User: The target is the actinobacterial-type integration host factor of Rhodococcus hoagii: MALPTLTPEQRAQALEKAAASRRARAALREELKTGKVTFAEVLGRAGTDETVGRAKVLYVLESLPKVGKVTALEILADIGIAETRRMGGLGTNQRRAARTPRLTPTAEGPASVCVSQALSRFGVH

The starting binder is a nanobody: QLQLVESGGGLVQAGGSMRLSCAASRNIDDYNMGWHRQAPGKQRELVAKIFLGYTRYADSVKGRFTISRDNTKNTVYLQMNSLKVEDTAVYYCAALDSETYDDYWGQGTQVTVSS

This is the structural model for those sequences.
Amino acid sequence: MALPTLTPEQRAQALEKAAASRRARAALREELKTGKVTFAEVLGRAGTDETVGRAKVLYVLESLPKVGKVTALEILADIGIAETRRMGGLGTNQRRAARTPRLTPTAEGPASVCVSQALSRFGVH
Amino acid sequence: QLQLVESGGGLVQAGGSMRLSCAASRNIDDYNMGWHRQAPGKQRELVAKIFLGYTRYADSVKGRFTISRDNTKNTVYLQMNSLKVEDTAVYYCAALDSETYDDYWGQGTQVTVSS
Repeated sequence: MALPTLTPEQRAQALEKAAASRRARAALREELKTGKVTFAEVLGRAGTDETVGRAKVLYVLESLPKVGKVTALEILADIGIAETRRMGGLGTNQRRAARTPRLTPTAEGPASVCVSQALSRFGVH
Repeated sequence: QLQLVESGGGLVQAGGSMRLSCAASRNIDDYNMGWHRQAPGKQRELVAKIFLGYTRYADSVKGRFTISRDNTKNTVYLQMNSLKVEDTAVYYCAALDSETYDDYWGQGTQVTVSS
């Protein structure tokens, strides 16, 4: 059985969807760079906004004012988050809460709280 | 399942030095590795952690303790210098999976600093 071939209209729609996604990512970066939104506000959108949820935490951090690539990487390393972690993946601590008494190295709570605390340690608002 | 085994603890005089080791049962490259301690009657506290070349220390041990790791041996170390009686505690090795945020703990090793 042959795979279906996209029609010219389907190809055009796929290309426009990709372009819109790139524009949404760029707009997010600009809002962060200019201070229109904070990290906490963007984190609050991660569960409902696909562009935010799919964005790497590193991308969002280095889009903040006064945060370059080096500082963003230091923040990730400080809290122990992989460079590949996306915003939609923060805050999940169901496994830890269900299995152990609160003996985790993050006495600070879930990963999303740890990022917020690290931002304070690095003087970022 | 990651297993962690601490060694190197014991009795030492104040002002002395001691090195703790934490052997991991598998590769630790993707784990935030750390040392925690718990003195009698106190809450467990972070002592030092290391991930991707970044280190952080508790204020009470800065300049005296050094965390390091040997990737070829899957081992993390805590070099403790200028030891004080208040450093007396059970020291635990901990690992945090950078992907899942799951943690793993060793059974602990006693460090006793006598005056």

How does it sit on the target?

Reply: With each chain numbered sequentially, not by an antibody scheme, the binder's CDR2 residues K49, Y54 and R56 gather around target D78, while binder F51 covers target A77 and G80. CDR3 follows the target loop around A82, and its Y101 reaches target I79, A111 and C114. All structures and binding effects here come from computation, not measurement.

User: What does K49S do in the binder's CDR2?

Reply: The modelled interface deteriorates. Lysine lies against target D78 and hydrogen-bonds to its backbone, whereas the serine variant cannot be placed reliably. Serine is probably too short to reach. The starting design remains the baseline.

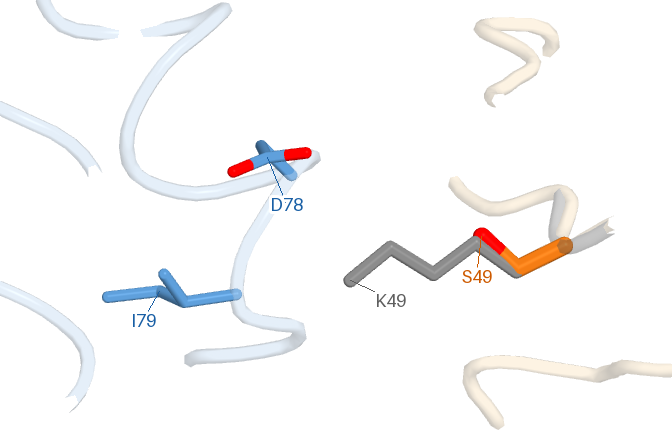
K49S is overlaid on the baseline pose near target D78 and I79, with the old side chain gray, the new one orange and target residues blue. Dashes in these pictures mark polar contacts in a single prediction; the text counts only contacts that most of the models share.

User: And N32L, in CDR1?

Reply: It greatly improves the modelled interface and becomes the baseline. Asparagine rests on target G80, and leucine also reaches target T106. A nonpolar side chain may fit better between these loops.

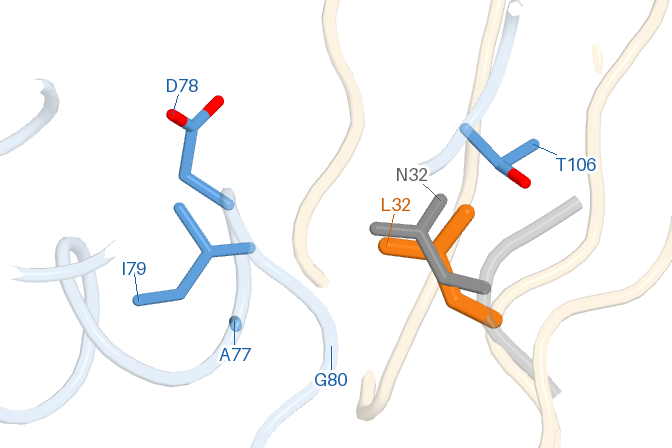
N32L is shown with target A77 to G80 and T106.

User: What about S98R in CDR3?

Reply: The modelled interface deteriorates sharply. Serine nestles against target I81 and A82, its backbone bonding to target R85. With arginine, no dependable arrangement emerges, perhaps because it is too bulky or is repelled by that target arginine.

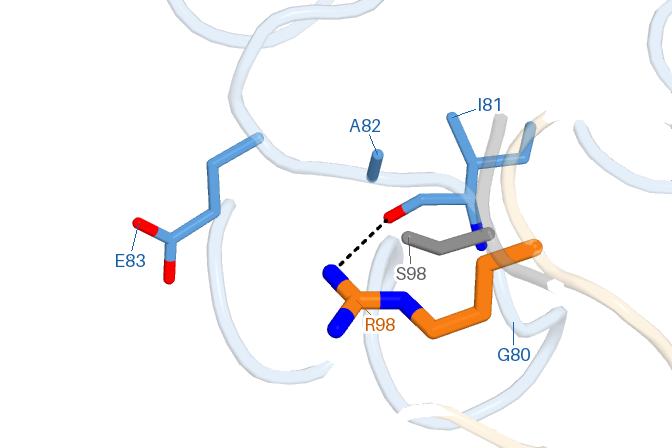
S98R is shown beside target G80 to E83.

User: How do F51E, S98A and E99R fare together?

Reply: There is a large deterioration, leaving the modelled binder without a clear position. In the baseline, F51 covers target A77 and G80, while S98 and E99 bond through their backbones to target R85. Either new charge could be unfavorable, but the changes cannot be separated.

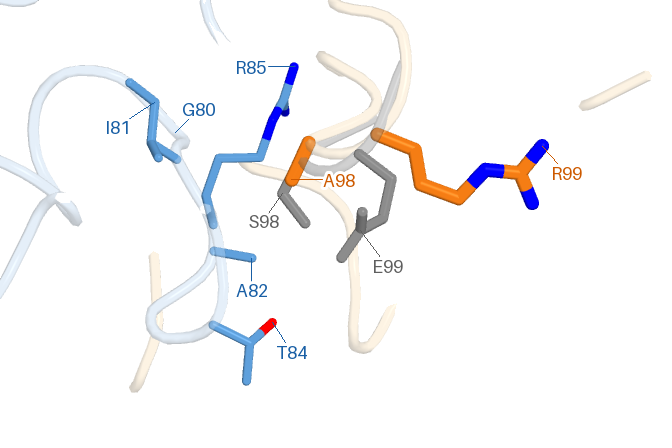
E99R and S98A are overlaid on the baseline pose near target I81, A82 and R85.

User: What does Y54M do in CDR2?

Reply: The modelled interface holds level. Methionine keeps tyrosine's contacts with target A77 and D78 and adds E74, while binder L46 meets target P105. The ring seems dispensable here, though the baseline keeps tyrosine.

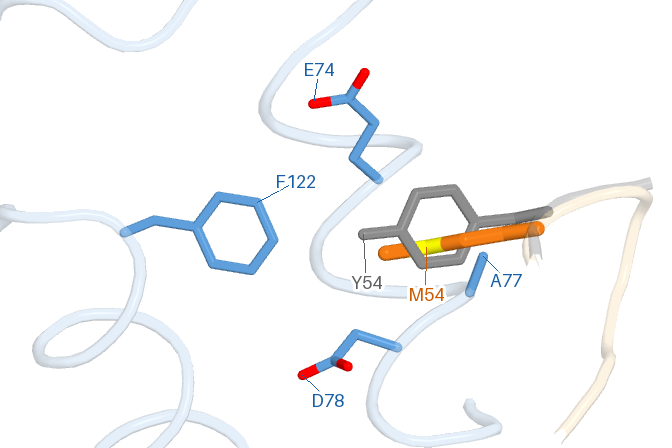
Y54M is shown with target E74, A77, D78 and F122.

User: And D29A, G53S and T100D, one in each CDR?

Reply: They leave the modelled interface about the same and are not kept. Binder positions 29 and 53 have no lasting target contact before or after. Position 100 still bonds to target N93 through its backbone, which may explain the tolerance.

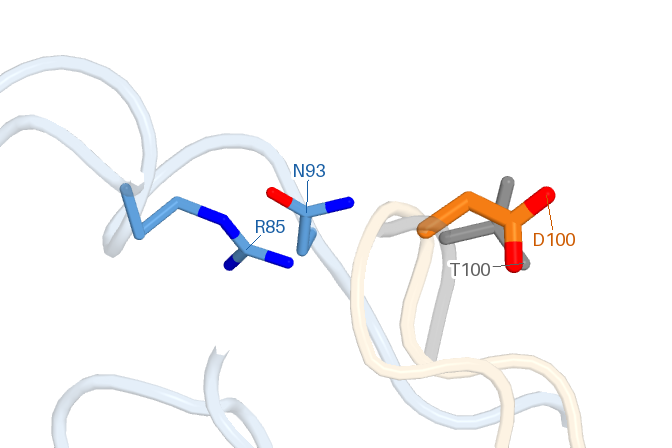
T100D is shown with target R85 and N93.

User: What about L32I with L96F and D102L in CDR3?

Reply: The modelled interface deteriorates severely. In the baseline, binder L32 and L96 both touch target T106, and binder D102 forms a salt bridge with target R96. The variant has no trustworthy placement. Crowding or the missing charge could be responsible.

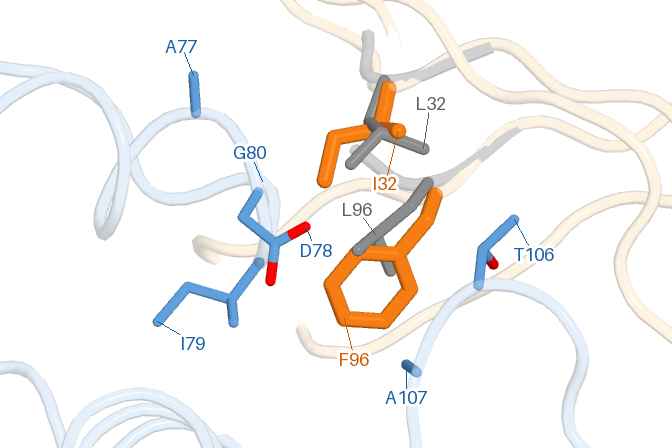
L32I and L96F are overlaid on the baseline pose near target G80, T106 and A107.

User: What happens with L32A, L52K and Y101W?

Reply: The modelled interface improves greatly, making this the baseline. Tryptophan keeps tyrosine's hydrogen bond to the target's I79 backbone, adds one to G80, and lies among target I81, N93, E108, A111 and C114. Binder A32 only grazes target G80, giving up T106, and binder position 52 still makes no steady contact.

The binder also shifts: its K49 switches salt bridges from target D78 to E108, its L96 meets target E108, and its Y54 reaches target F122. The larger ring plausibly fills its site better, but no single change can be credited.

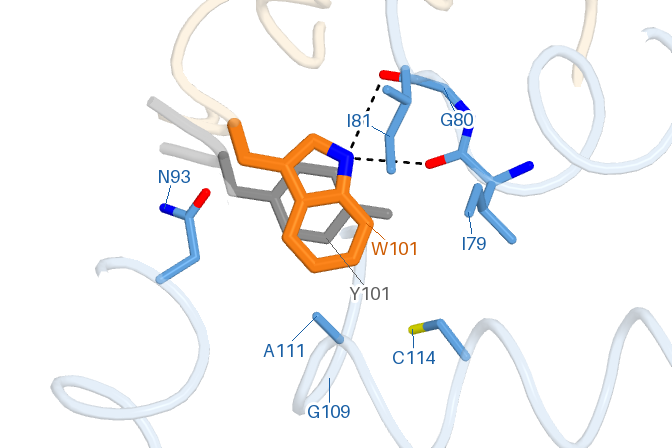
Y101W is shown among target I79, G80, I81, N93, A111 and C114.

User: What does F51S do on this baseline?

Reply: A steep deterioration of the modelled interface follows. Phenylalanine covers target A77 and G80, and with serine the binder's position becomes uncertain. Those small residues probably offer a surface that suits a broad nonpolar ring.

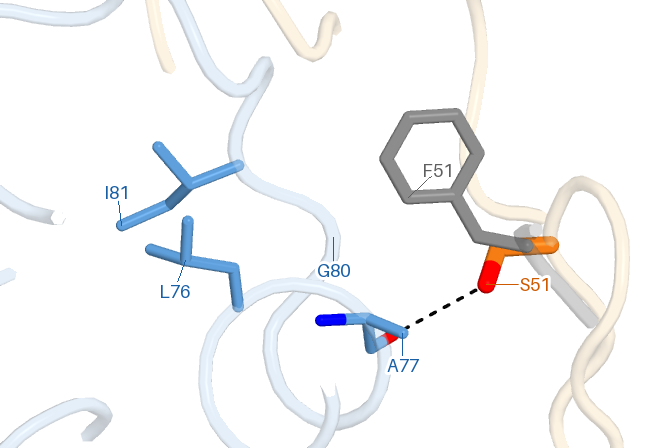
F51S is shown with target L76, A77, G80 and I81.

User: And Y54R, R56F and D103Y?

Reply: The modelled interface deteriorates badly, with no convincing arrangement. In the baseline, binder Y54 hydrogen-bonds to target D78, binder R56 forms a salt bridge with it, and D103 in CDR3 pairs with target R102. Removing those charge pairs is a plausible cause, though neither is tested alone.

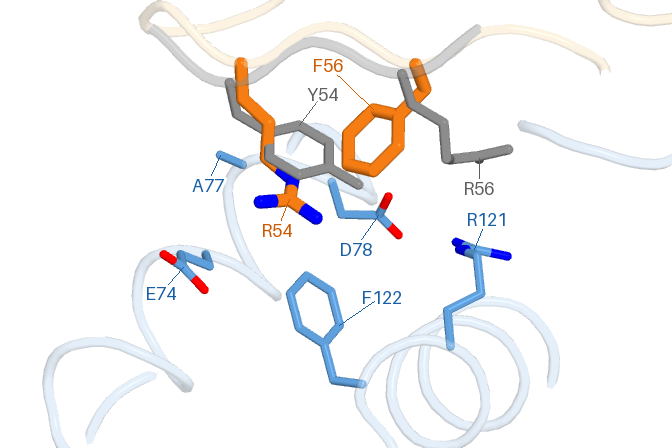
Y54R and R56F are shown near target A77, D78, R121 and F122.

User: How about F51H, L96T and T100S?

Reply: Together they make the modelled interface deteriorate greatly. Histidine keeps target A77 but loses G80, threonine leaves target E108 and merely brushes G80, and serine lacks the backbone bond to target N93. The binder moves, and its K49 and W101 also lose target E108. The smaller side chains may support the fit less well.

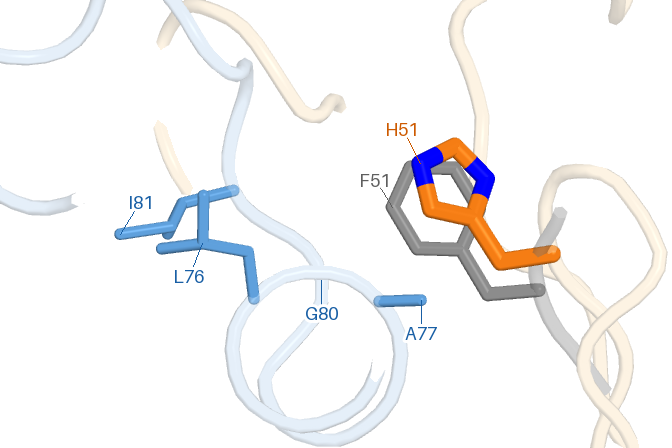
F51H is shown with target L76, A77, G80 and I81.

User: What does L96G do alone?

Reply: The modelled interface deteriorates heavily. Leucine leans on target E108, whereas glycine makes no stable contact. The binder shifts, its K49 and W101 lose target E108, and a salt bridge from binder D102 to target R96 does not compensate. Glycine may leave a gap or loosen CDR3.

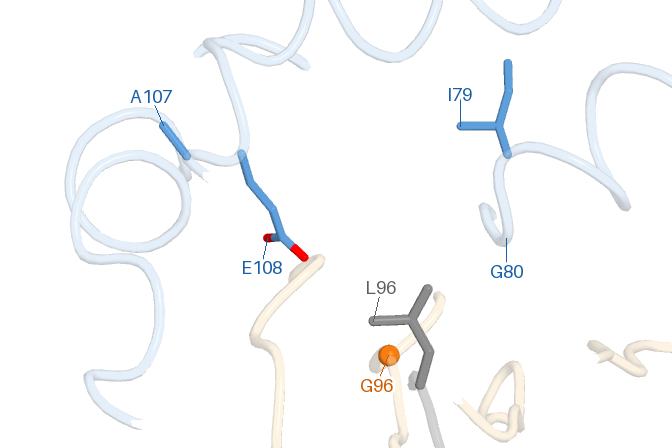
L96G is shown with target I79, G80, A107 and E108.

User: And L96V?

Reply: The modelled interface is about as good as before, so leucine stays. Valine likewise rests against target E108. Binder K49 loses its salt bridge to that residue, while binder D102 gains one with target R96. A smaller aliphatic side chain appears sufficient.

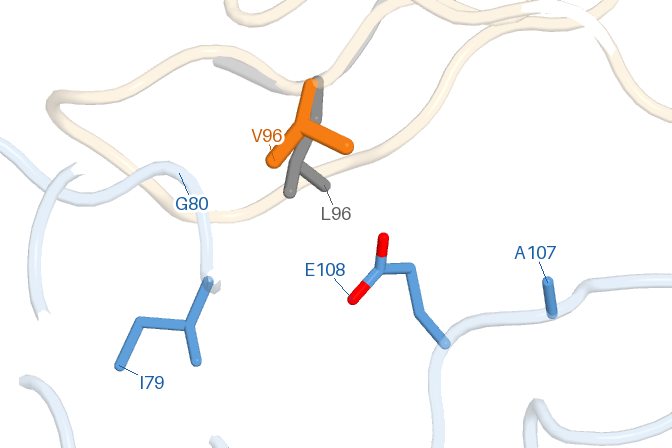
L96V is shown with target I79, G80, A107 and E108.

User: What comes of A32R, T100D and W101Y?

Reply: The modelled interface deteriorates. Arginine, replacing a marginal contact, forms a salt bridge with target E108, and aspartate trades the backbone bond to target N93 for a bridge to target R95. Tyrosine, however, lacks tryptophan's bond to target G80 and its packing against I79 and N93. This is consistent with tryptophan mattering, without isolating it, and shows that new salt bridges guarantee no gain.

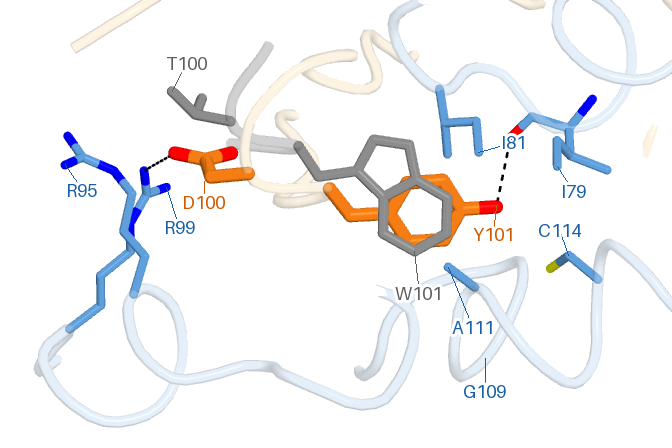
W101Y and T100D are shown near target I79, I81, R95, A111 and C114.

User: What about L96I?

Reply: The modelled interface neither gains nor loses much, and the baseline stands. Isoleucine gives up target E108 and only skims target I79, G80, T106 and A107. Aliphatic bulk at this position therefore seems to matter more than that particular contact.

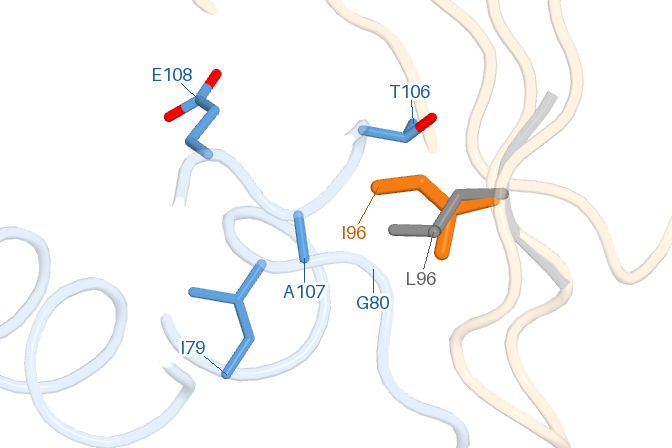
L96I is shown with target I79, G80 and T106 to E108.

User: And K49Y?

Reply: It brings a large deterioration of the modelled interface. Tyrosine hydrogen-bonds to the target backbone at A77, D78 and G80, but cannot form lysine's salt bridge with target E108. The binder shifts, and its L96 and W101 lose that residue too. Since L96V tolerates losing the bridge, a rigid ring disturbing the fit may matter more.

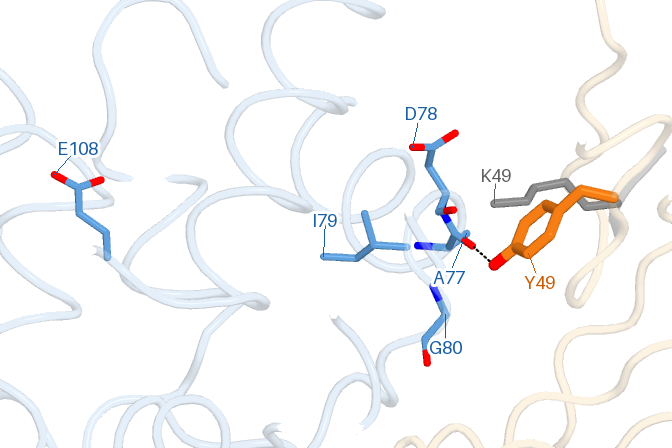
K49Y is shown with target A77 to G80 and E108.

User: Which design comes out best?

Reply: The one carrying N32A, L52K and Y101W relative to the start: QLQLVESGGGLVQAGGSMRLSCAASRNIDDYAMGWHRQAPGKQRELVAKIFKGYTRYADSVKGRFTISRDNTKNTVYLQMNSLKVEDTAVYYCAALDSETWDDYWGQGTQVTVSS

Its modelled interface is far better than the starting one, though the prediction is only moderately confident.

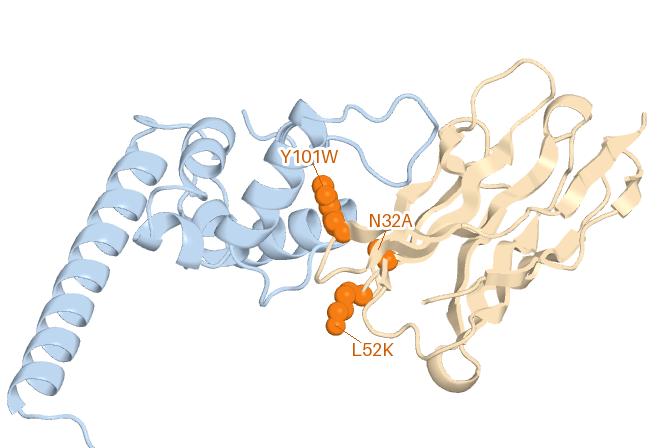
The final complex is shown with the target pale blue, the binder pale orange and side chains differing from the start as orange spheres.

User: What does this target want from a binder?

Reply: The predictions favor aromatic side chains on the target stretch around G80: phenylalanine at binder position 51 and probably tryptophan at 101. They also favor leucine, valine or isoleucine at binder 96 and a long, flexible lysine at 49. Binder R56 and D103 complement the charges of target D78 and R102, while binder 98 to 100 supply backbone hydrogen bonds. Binder 54 accepts tyrosine or methionine where tested. At binder 32, leucine helps on its own, though the best design has alanine.

The predictions disfavor serine at binder 51, glycine at 96, arginine at 98, and serine or tyrosine at 49. Extra polar contacts are not expected to help if they disturb the surrounding fit.